Designing a three-helix minibinder against Hahella dihydrofolate reductase

The target is dihydrofolate reductase from Hahella, the enzyme that reduces dihydrofolate to tetrahydrofolate. The site on it is chemically mixed. Greasy and aromatic residues (I15, V57, L60, W63, P64, W108) lie among acidic ones (D23, E31, D38, E59, E66), with K52 and K56 adding positive charge. A binder must therefore bury nonpolar side chains in some places and offer charge or hydrogen bonds in others, often within a turn of the same helix.

Target sequence: MEIVYYVAASLDGYIADPQGKVDWLASVADENEDYGYDTFYQGVDALVMGSKTYLKVLELGAWPYEGKPVWVFSRQEDLKLAPGVERCAGDPSTIVAHFRALDYKRVWLVGGGELLASFQEEDLVDEYIISYVPVLLGRGIPLFPPVDACARLDFQLAETFSSGLVQMRYKRLCD

The starting binder has 77 residues in three helices. In its modelled complex, helix 1 does most of the work: F7, L10, M15 and I18 give it a greasy face, while R11 forms a salt bridge with target D38. Helix 3 adds R55, T62 and R66 near target residues E59 to E66.

Starting binder sequence: SVLDEVFKLLRKIAMFVIPAYEYGVSNEAQIKFYKKQLKRIEKLMKKARKEGKKRALEMLKTLKERLKIMIKEAENN

In silico complex, binder last:
């Protein structure tokens, strides 16, 4: 069972500019090219996300993840849940053990940054799929938040696109 | 199917809004992105009407209304 972080970033390691803008992604936008996103999405068994991320997705008015289990980290017991959504709390390692018991093979760690950091602190992120956009932002929301955690990575794949986007896949090495 | 295309579009919009939730995003960037998706919604609504796909059409109408509200909110801060 693998926890997968899947995201786009600037070459200099930001997922958004300092105001949280993502308009720099327009340089690689193409109606006919999704950079493998749909294939990735079809291949995950479940999603896990923080409560702020969840609430932001709910604001769309239509739930995008119909047919896949979604687990939301929240201490709010009365959180309104979309169909197929479950609330969880506590340590990431506990929920990961539960995912193994459910026989999930791939779980998409959607975010946000606080949830990513908490998984990284317990060495629970197994794969990183990073799409590097050919842009330097200079500053912004970091792709990897500062955490007191070190992990060695094993190269899996790099794929280039005519837009200049390079998608890289790394797996965690476990001693 | 048209319904599959609607879910793909909805997931694309979801991917765009997730990074903005922690730090805020410029109103201009949000408006530009949402307006681009409104054009795609109109194309899909025409296809859904032609093919008689009622559920897809209702989801597109809901998403269209939500994006219009989000644009107005971004314009007004």
């Amino acid at each position: 069972m693998e926890i997968v972080y899947y995201v786009a970033a600037s070459l200099d390691g930001y997922i958004a500019d300092p105001q949280g803008k993502v308009d720099w992604l327009a340089s690689v936008a193409d109606e006919n090219e999704d950079y493998g996103y749909d294939t990735f999405y079809q291949g995950v068994d479940a999603l896990v996300m923080g409560s702020k991320t969840y609430l932001k997705v709910l604001e769309l008015g239509a739930w995008p993840y119909e047919g896949k289990p979604v687990w939301v980290f929240s201490r709010q017991e009365d959180l309104k849940l979309a169909p197929g959504v479950e609330r969880c709390a506590g340590d990431p390692s506990t929920i990961v053990a539960h995912f193994r018991a459910l026989d999930y093979k791939r779980v998409w760690l959607v975010g946000g940054g606080e949830l990513l950091a908490s998984f990284q602190e317990e060495d629970l992120v197994d794969e990183y799929i990073i799409s590097y956009v050919p842009v330097l932002l200079g500053r912004g929301i970091p792709l990897f938040p500062p955490v007191d955690a070190c992990a060695r990575l094993d190269f899996q794949l790099a794929e280039t696109f005519s837009s200049g986007l390079v998608q890289m896949r790394y797996k965690r090495l476990c001693d | 199917s048209v319904l599959d295309e609607v879910f793909k579009l909805l997931r694309k919009i979801a991917m765009f809004v997730i990074p903005a939730y922690e730090y805020g995003v410029s109103n201009e960037a949000q408006i530009k992105f949402y307006k681009k998706q409104l054009k795609r919604i109109e194309k899909l609504m025409k296809k859904a009407r032609k093919e008689g796909k009622k559920r897809a059409l209702e989801m597109l109408k809901t998403l269209k209304e939500r994006l219009k509200i989000m644009i107005k909110e971004a314009e007004n801060n």

Everything below is computed, structures and outcomes alike: a model's judgment of the interface, not a laboratory measurement, settles how each variant fares. Each variant is compared with the parent sequence, meaning the best design so far.

The first variant joins two mutations in helix 1, L10K/M15I. In the parent sequence, L10 lies against target A62 and P64, and M15 against target Y37 and W108. The double variant is a much poorer predicted binder, so the parent sequence stays. Neither new side chain is placed reliably in the model. A likely reason is that lysine brings a charge to a nonpolar patch, but the pair cannot show how much each mutation contributes.

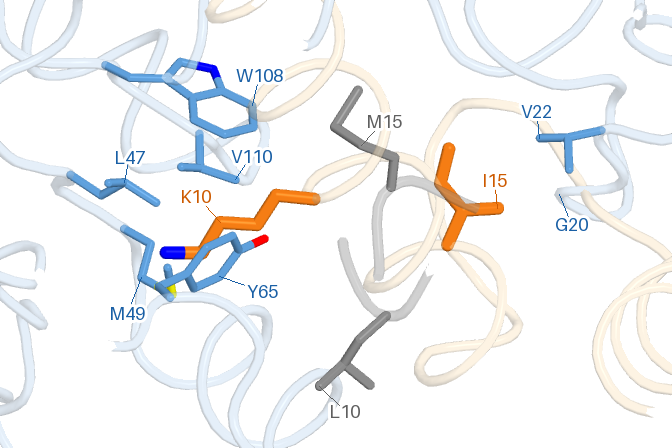
L10K/M15I laid onto the earlier design's pose, with the old side chains in gray, the new ones in orange and target residues including Y65, W108 and V110 in blue. In every panel, a dashed line is a polar contact in that particular model; a bond that most other predictions lack is treated as absent in the text.

The next variant is F7A, near the start of helix 1. F7 sits against target P64 and E66. The mutation is predicted to destabilize the complex, and the parent sequence is kept. The model gives no dependable placement for A7. Alanine is much smaller than phenylalanine, so it probably leaves the surface around P64 less well covered.

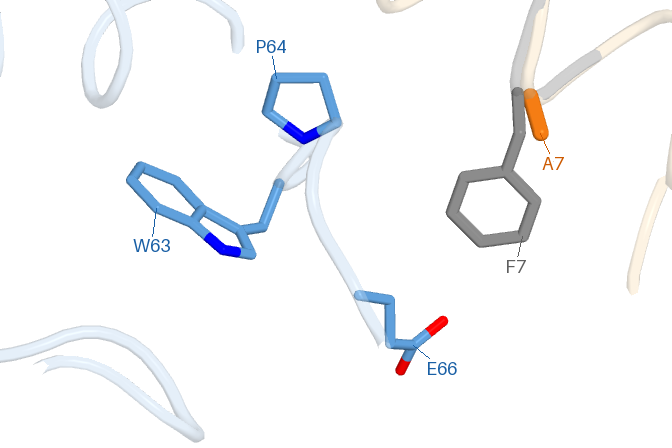
F7A beside target W63, P64 and E66.

S26Y changes the loop between helices 1 and 2, where S26 only grazes target Q19 and K21. The prediction barely moves, and the parent sequence stays. Y26 now comes lightly near target K56, and elsewhere binder R66 gains a salt bridge with target E59. The larger aromatic ring seems to find no firm partner here, which would fit the flat result.

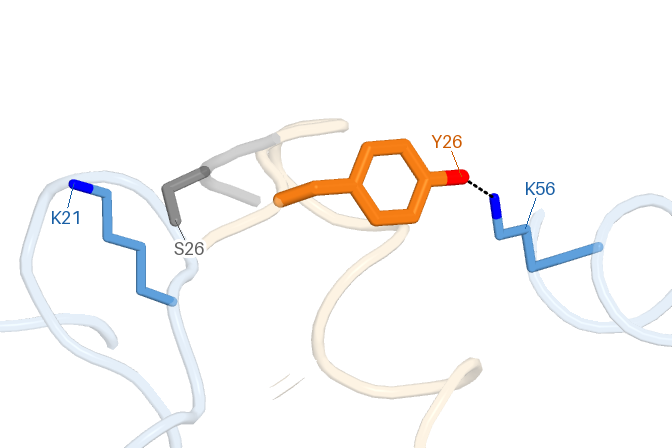
S26Y in the loop, with target K21 and K56.

Q37K is in helix 2. Q37 has no steady contact with the target, though acidic E31 is within reach of a side chain here. The variant is a better predicted binder and becomes the new parent sequence. K37 forms a salt bridge with target E31, a natural match of opposite charges. Other contacts appear too: M15 with target Y6, Y23 with target I15, and a hydrogen bond from S26 to target D23. The new charge pair probably helps, but it may not be the whole explanation.

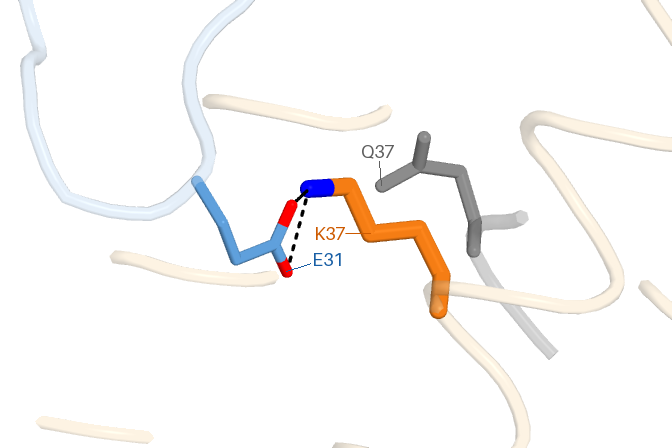
Q37K and target E31.

F33Y/K72E pairs a mutation in helix 2 with one in helix 3. Neither F33 nor K72 holds a steady contact with the target. The pair brings a predicted gain and is carried forward. Y33 and E72 do not touch the target steadily either, so the interface contacts do not explain the improvement. Nor can it be assigned to one mutation, since the two are only tried together.

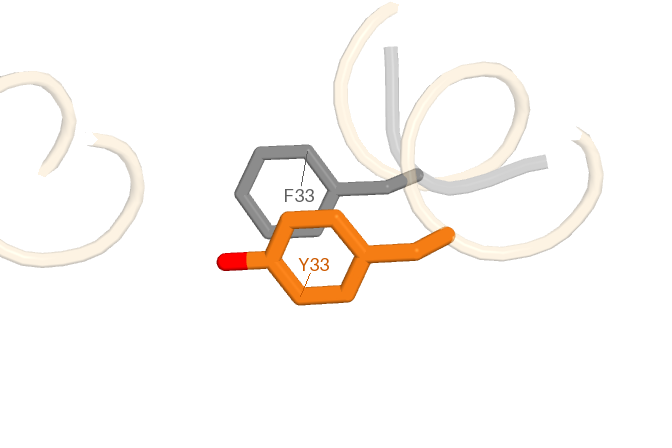
F33Y in helix 2, with no target residue close enough to be drawn.

M70F lies near the end of helix 3, where M70 lightly brushes target E59 and L60. The mutation is predicted to stabilize the complex, and F70 joins the parent sequence. The phenylalanine now rests firmly against both E59 and L60, while binder I13 loses its own contact with L60. A plausible reading is that the broad aromatic ring covers this edge better than methionine does.

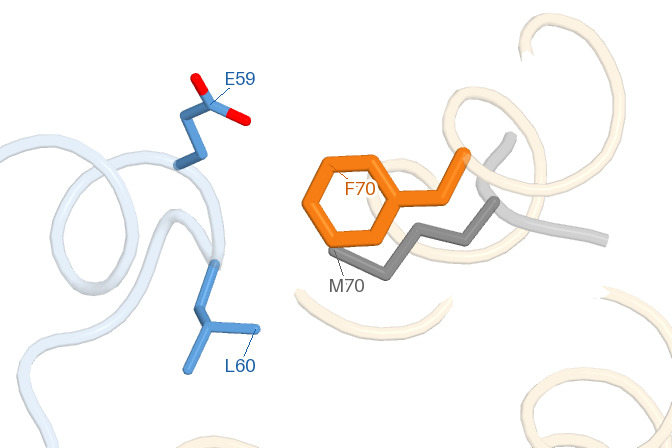
M70F against target E59 and L60.

L10A returns to helix 1. In the current parent sequence, L10 touches target L60, A62, W63 and P64. Trimming it brings a large predicted loss, and the parent sequence is unchanged. A10 keeps only P64, and the binder shifts in its modelled pose. New contacts form elsewhere, F16 with target V22 and A26 and P19 with target V22, but they do not make up for the change. Alanine is probably too small to fill the space that leucine occupies.

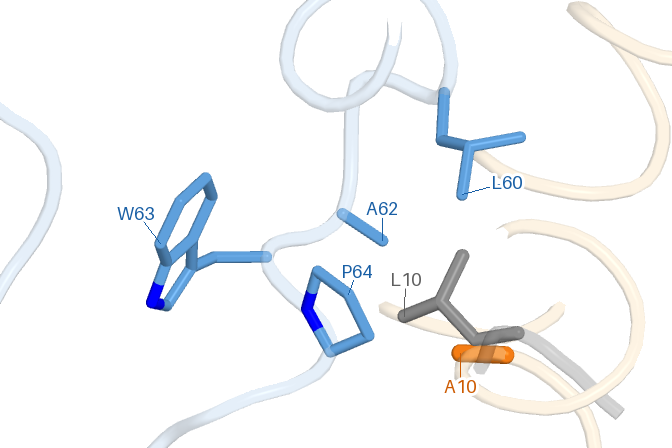
L10A among target L60, A62, W63 and P64.

Y23L is at the end of helix 1, where Y23 rests against target I141. This variant is a far poorer predicted binder, so Y23 stays. Yet L23 still reaches I141 and adds target I15 and A16. Counting neighbors would suggest the opposite result, so the contacts do not explain it.

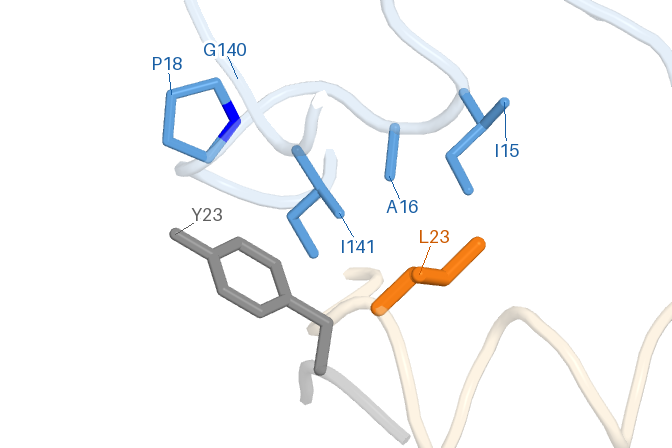
Y23L near target I15, A16, P18, G140 and I141.

A14W puts the largest natural side chain in the middle of helix 1, where A14 lightly meets target L60, P64 and Y65. The mutation is predicted to destabilize the complex strongly, and A14 is retained. The model cannot settle W14 into a reliable position. The simplest inference is size: a position that suits alanine may have no room for tryptophan.

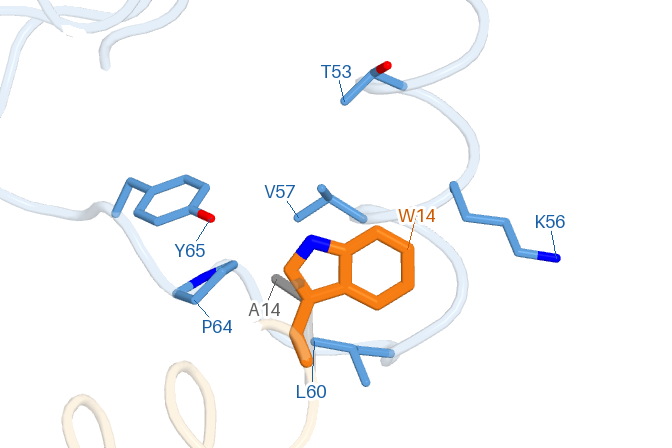
A14W facing target residues including V57, L60, P64 and Y65.

K36R, in helix 2, exchanges one positively charged side chain for another. K36 has no steady contact with the target. Even so, the predicted loss is large, and K36 remains. R36 passes close to target A29 and E31 without settling on either. Since the charge is preserved and no contact is lost at this position, the cause is unclear.

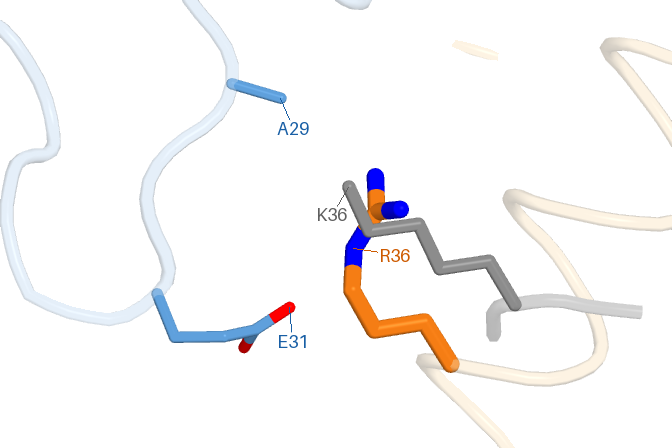
K36R near target A29 and E31.

Y23M tries another side chain at position 23, where Y23 still rests against target I141. This time the outcome is level with the parent sequence, which is kept. M23 leaves I141 and sits against target A16 and P18. Methionine is nonpolar and flexible, so it may find a different greasy surface, though this does not explain why leucine fares so much worse.

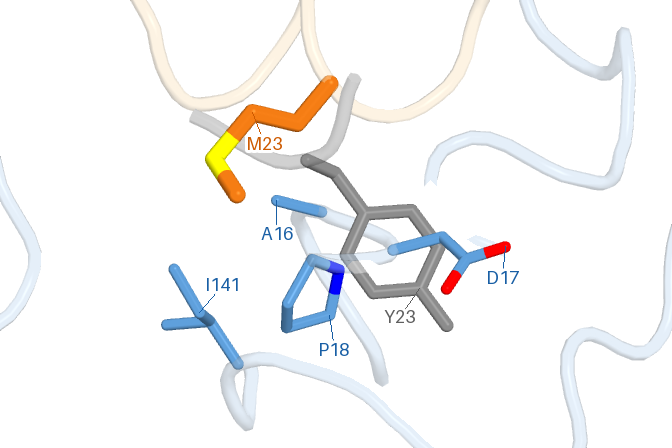
Y23M, with the old binder laid onto the new pose, near target A16, D17, P18 and I141.

K8R/L10Q makes two changes on helix 1. K8 forms a salt bridge with target D38, and L10 is buried against target L60, A62, W63 and P64. Together the mutations give a much poorer predicted binder, and neither is carried forward. Neither R8 nor Q10 has a reliable placement. K8R keeps the positive charge, whereas L10Q puts a polar group in a nonpolar pocket. The second change looks the more likely culprit, especially beside L10A, but this variant does not isolate it.

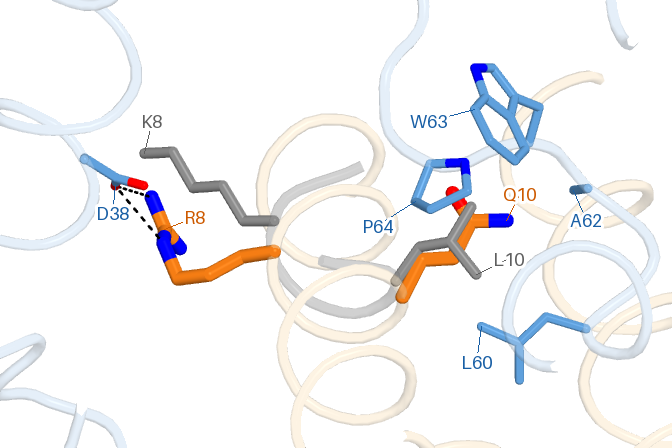
K8R/L10Q with target D38, L60, A62, W63 and P64.

P19L is in the last part of helix 1, where P19 lightly touches target I15 and A16. The variant is a far better predicted binder, and L19 enters the parent sequence. L19 itself only skims target V22 and L25, while elsewhere A14 comes to rest against target P64 and Y23 against target I15. A nonpolar leucine suits V22 and L25, but such light contacts seem too little to account for a gain this large.

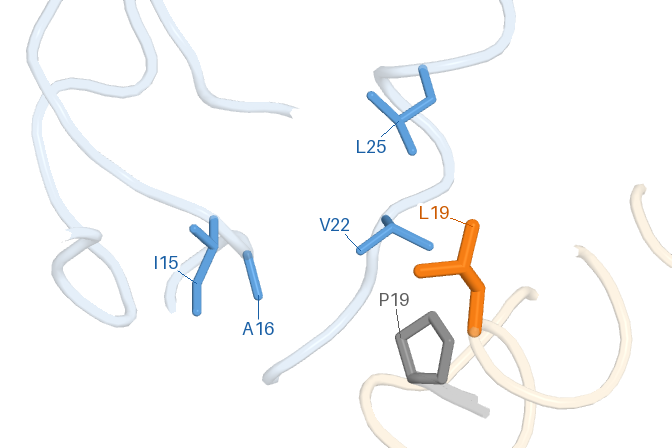
P19L near target I15, A16, V22 and L25.

M59Q/L63Q replaces two nonpolar residues of helix 3 with polar ones. M59 lies lightly near target A62, and L63 is held against target L60. The pair brings a large predicted loss, so both original residues stay. Q59 remains lightly near A62, but Q63 has no steady contact, and the distant salt bridge between K37 and target E31 disappears. Glutamine is a poor match for greasy L60, which may be part of the reason, although the mutations are not separated.

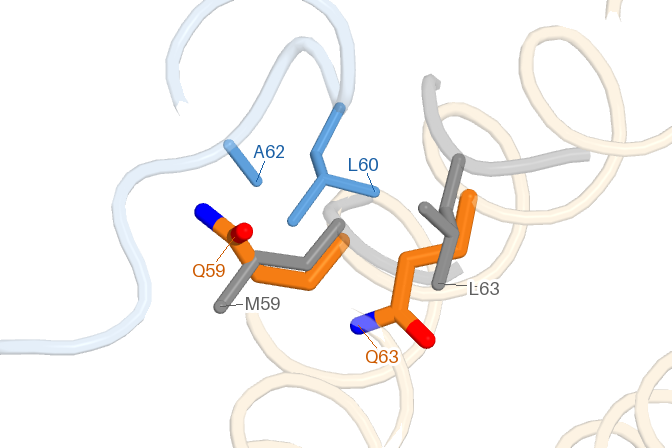
M59Q/L63Q beside target L60 and A62.

F7M revisits the start of helix 1, where F7 touches target P64 and E66. The variant performs about as well as the parent sequence, which remains in place. M7 keeps P64 but gives up E66. Methionine is still large and nonpolar, unlike the alanine tried here earlier, and that probably lets it stand in for phenylalanine.

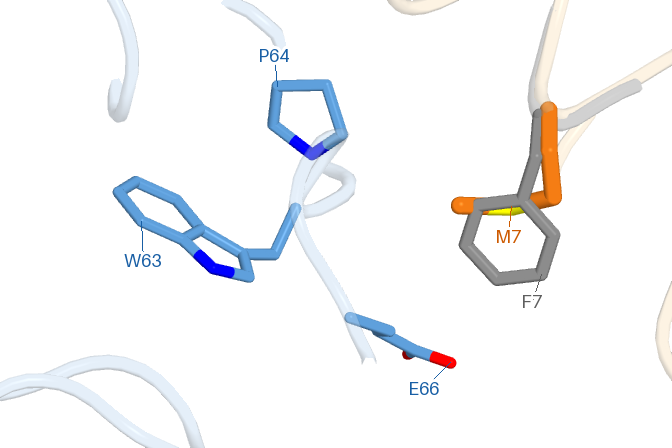
F7M beside target W63, P64 and E66.

V25N changes the loop after helix 1, where V25 lightly touches target V22 and D23. It is a poorer predicted binder, and V25 is kept. N25 still grazes V22 and D23 and adds G20, while binder A29 moves against D23. The salt bridge between K37 and target E31 is lost. Asparagine's polarity may suit V22 less well than valine does, but the local contacts change too little to settle the matter.

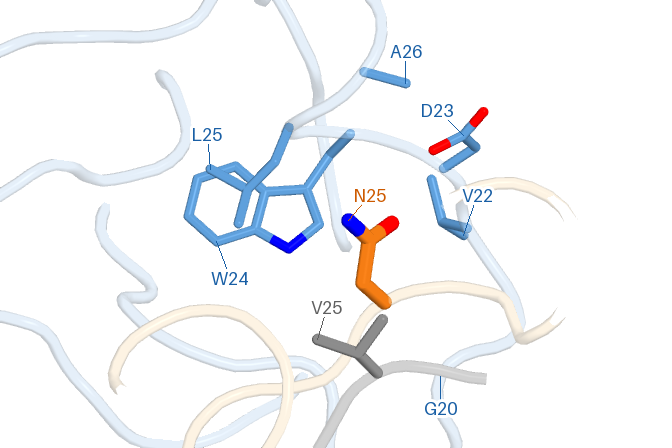
V25N near target residues including G20, V22, D23 and L25.

R66S shortens a side chain in helix 3. R66 hydrogen-bonds to the backbone of target E59 and lies against target L60. The prediction is essentially unchanged, and the parent sequence keeps R66. S66 also hydrogen-bonds to the backbone of E59, adds the backbone of L60, and still touches L60. A small polar side chain apparently does this job about as well as a long charged one.

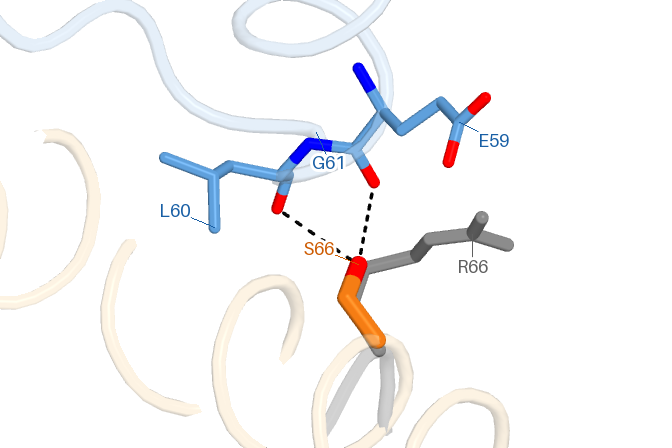
R66S beside target E59, L60 and G61.

E22L swaps an acidic residue near the end of helix 1 for a greasy one. E22 hydrogen-bonds to target T53 and to the backbone of target G113, and it also rests against target G112. The result is neutral, and E22 stays. L22 cannot make those side-chain hydrogen bonds but keeps its contact with G112. Either the bonds contribute little in this model, or leucine's nonpolar surface offsets their loss.

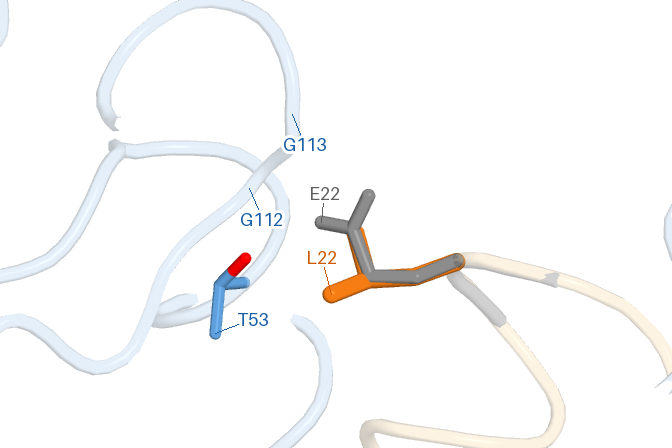
E22L near target T53, G112 and G113.

The best design overall is thus the parent sequence that emerges from P19L. It carries five mutations relative to the start, P19L, F33Y, Q37K, M70F and K72E, and is a far better predicted binder than the starting design.

Final binder sequence: SVLDEVFKLLRKIAMFVILAYEYGVSNEAQIKYYKKKLKRIEKLMKKARKEGKKRALEMLKTLKERLKIFIEEAENN

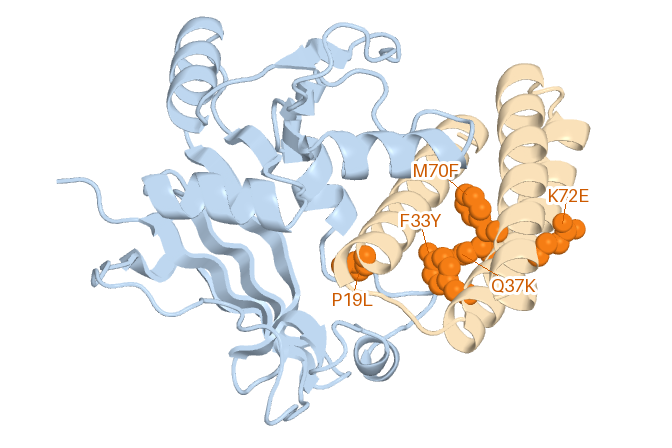
The whole final complex, with the target in pale blue, the binder in pale orange and the side chains that differ from the start as orange spheres.

What does this target want from a binder? The predictions favor a nonpolar helix 1 face against L60, A62, W63 and P64. Position 10 is the most demanding: leucine is favored, alanine alone costs a great deal, and lysine and glutamine both appear in variants that fare badly, though always with a second mutation. Position 7 favors a large nonpolar side chain, either phenylalanine or methionine, over alanine. Position 14 favors alanine over tryptophan.

Around the edges, charge and aromatic surface matter. Lysine at position 37 is favored opposite E31, and phenylalanine at position 70 is favored beside E59 and L60. K8 and R11 both pair with D38 in the final model; R11 is never varied, and K8 only together with L10. Leucine at position 19 is strongly favored over proline, for reasons the contacts only partly show. Keeping M59 and L63 nonpolar also looks prudent, though which of them matters more is unknown.

Other positions seem more tolerant. Serine can replace arginine at 66, leucine can replace glutamate at 22, and tyrosine can replace serine at 26 with little predicted change. Position 23 accepts methionine but not leucine, and position 36 favors lysine over arginine, so a substitution that looks conservative still needs its own test. What the predictions advise against is putting polar or undersized residues into the greasy center, crowding position 14, and judging a mutation by its number of contacts alone.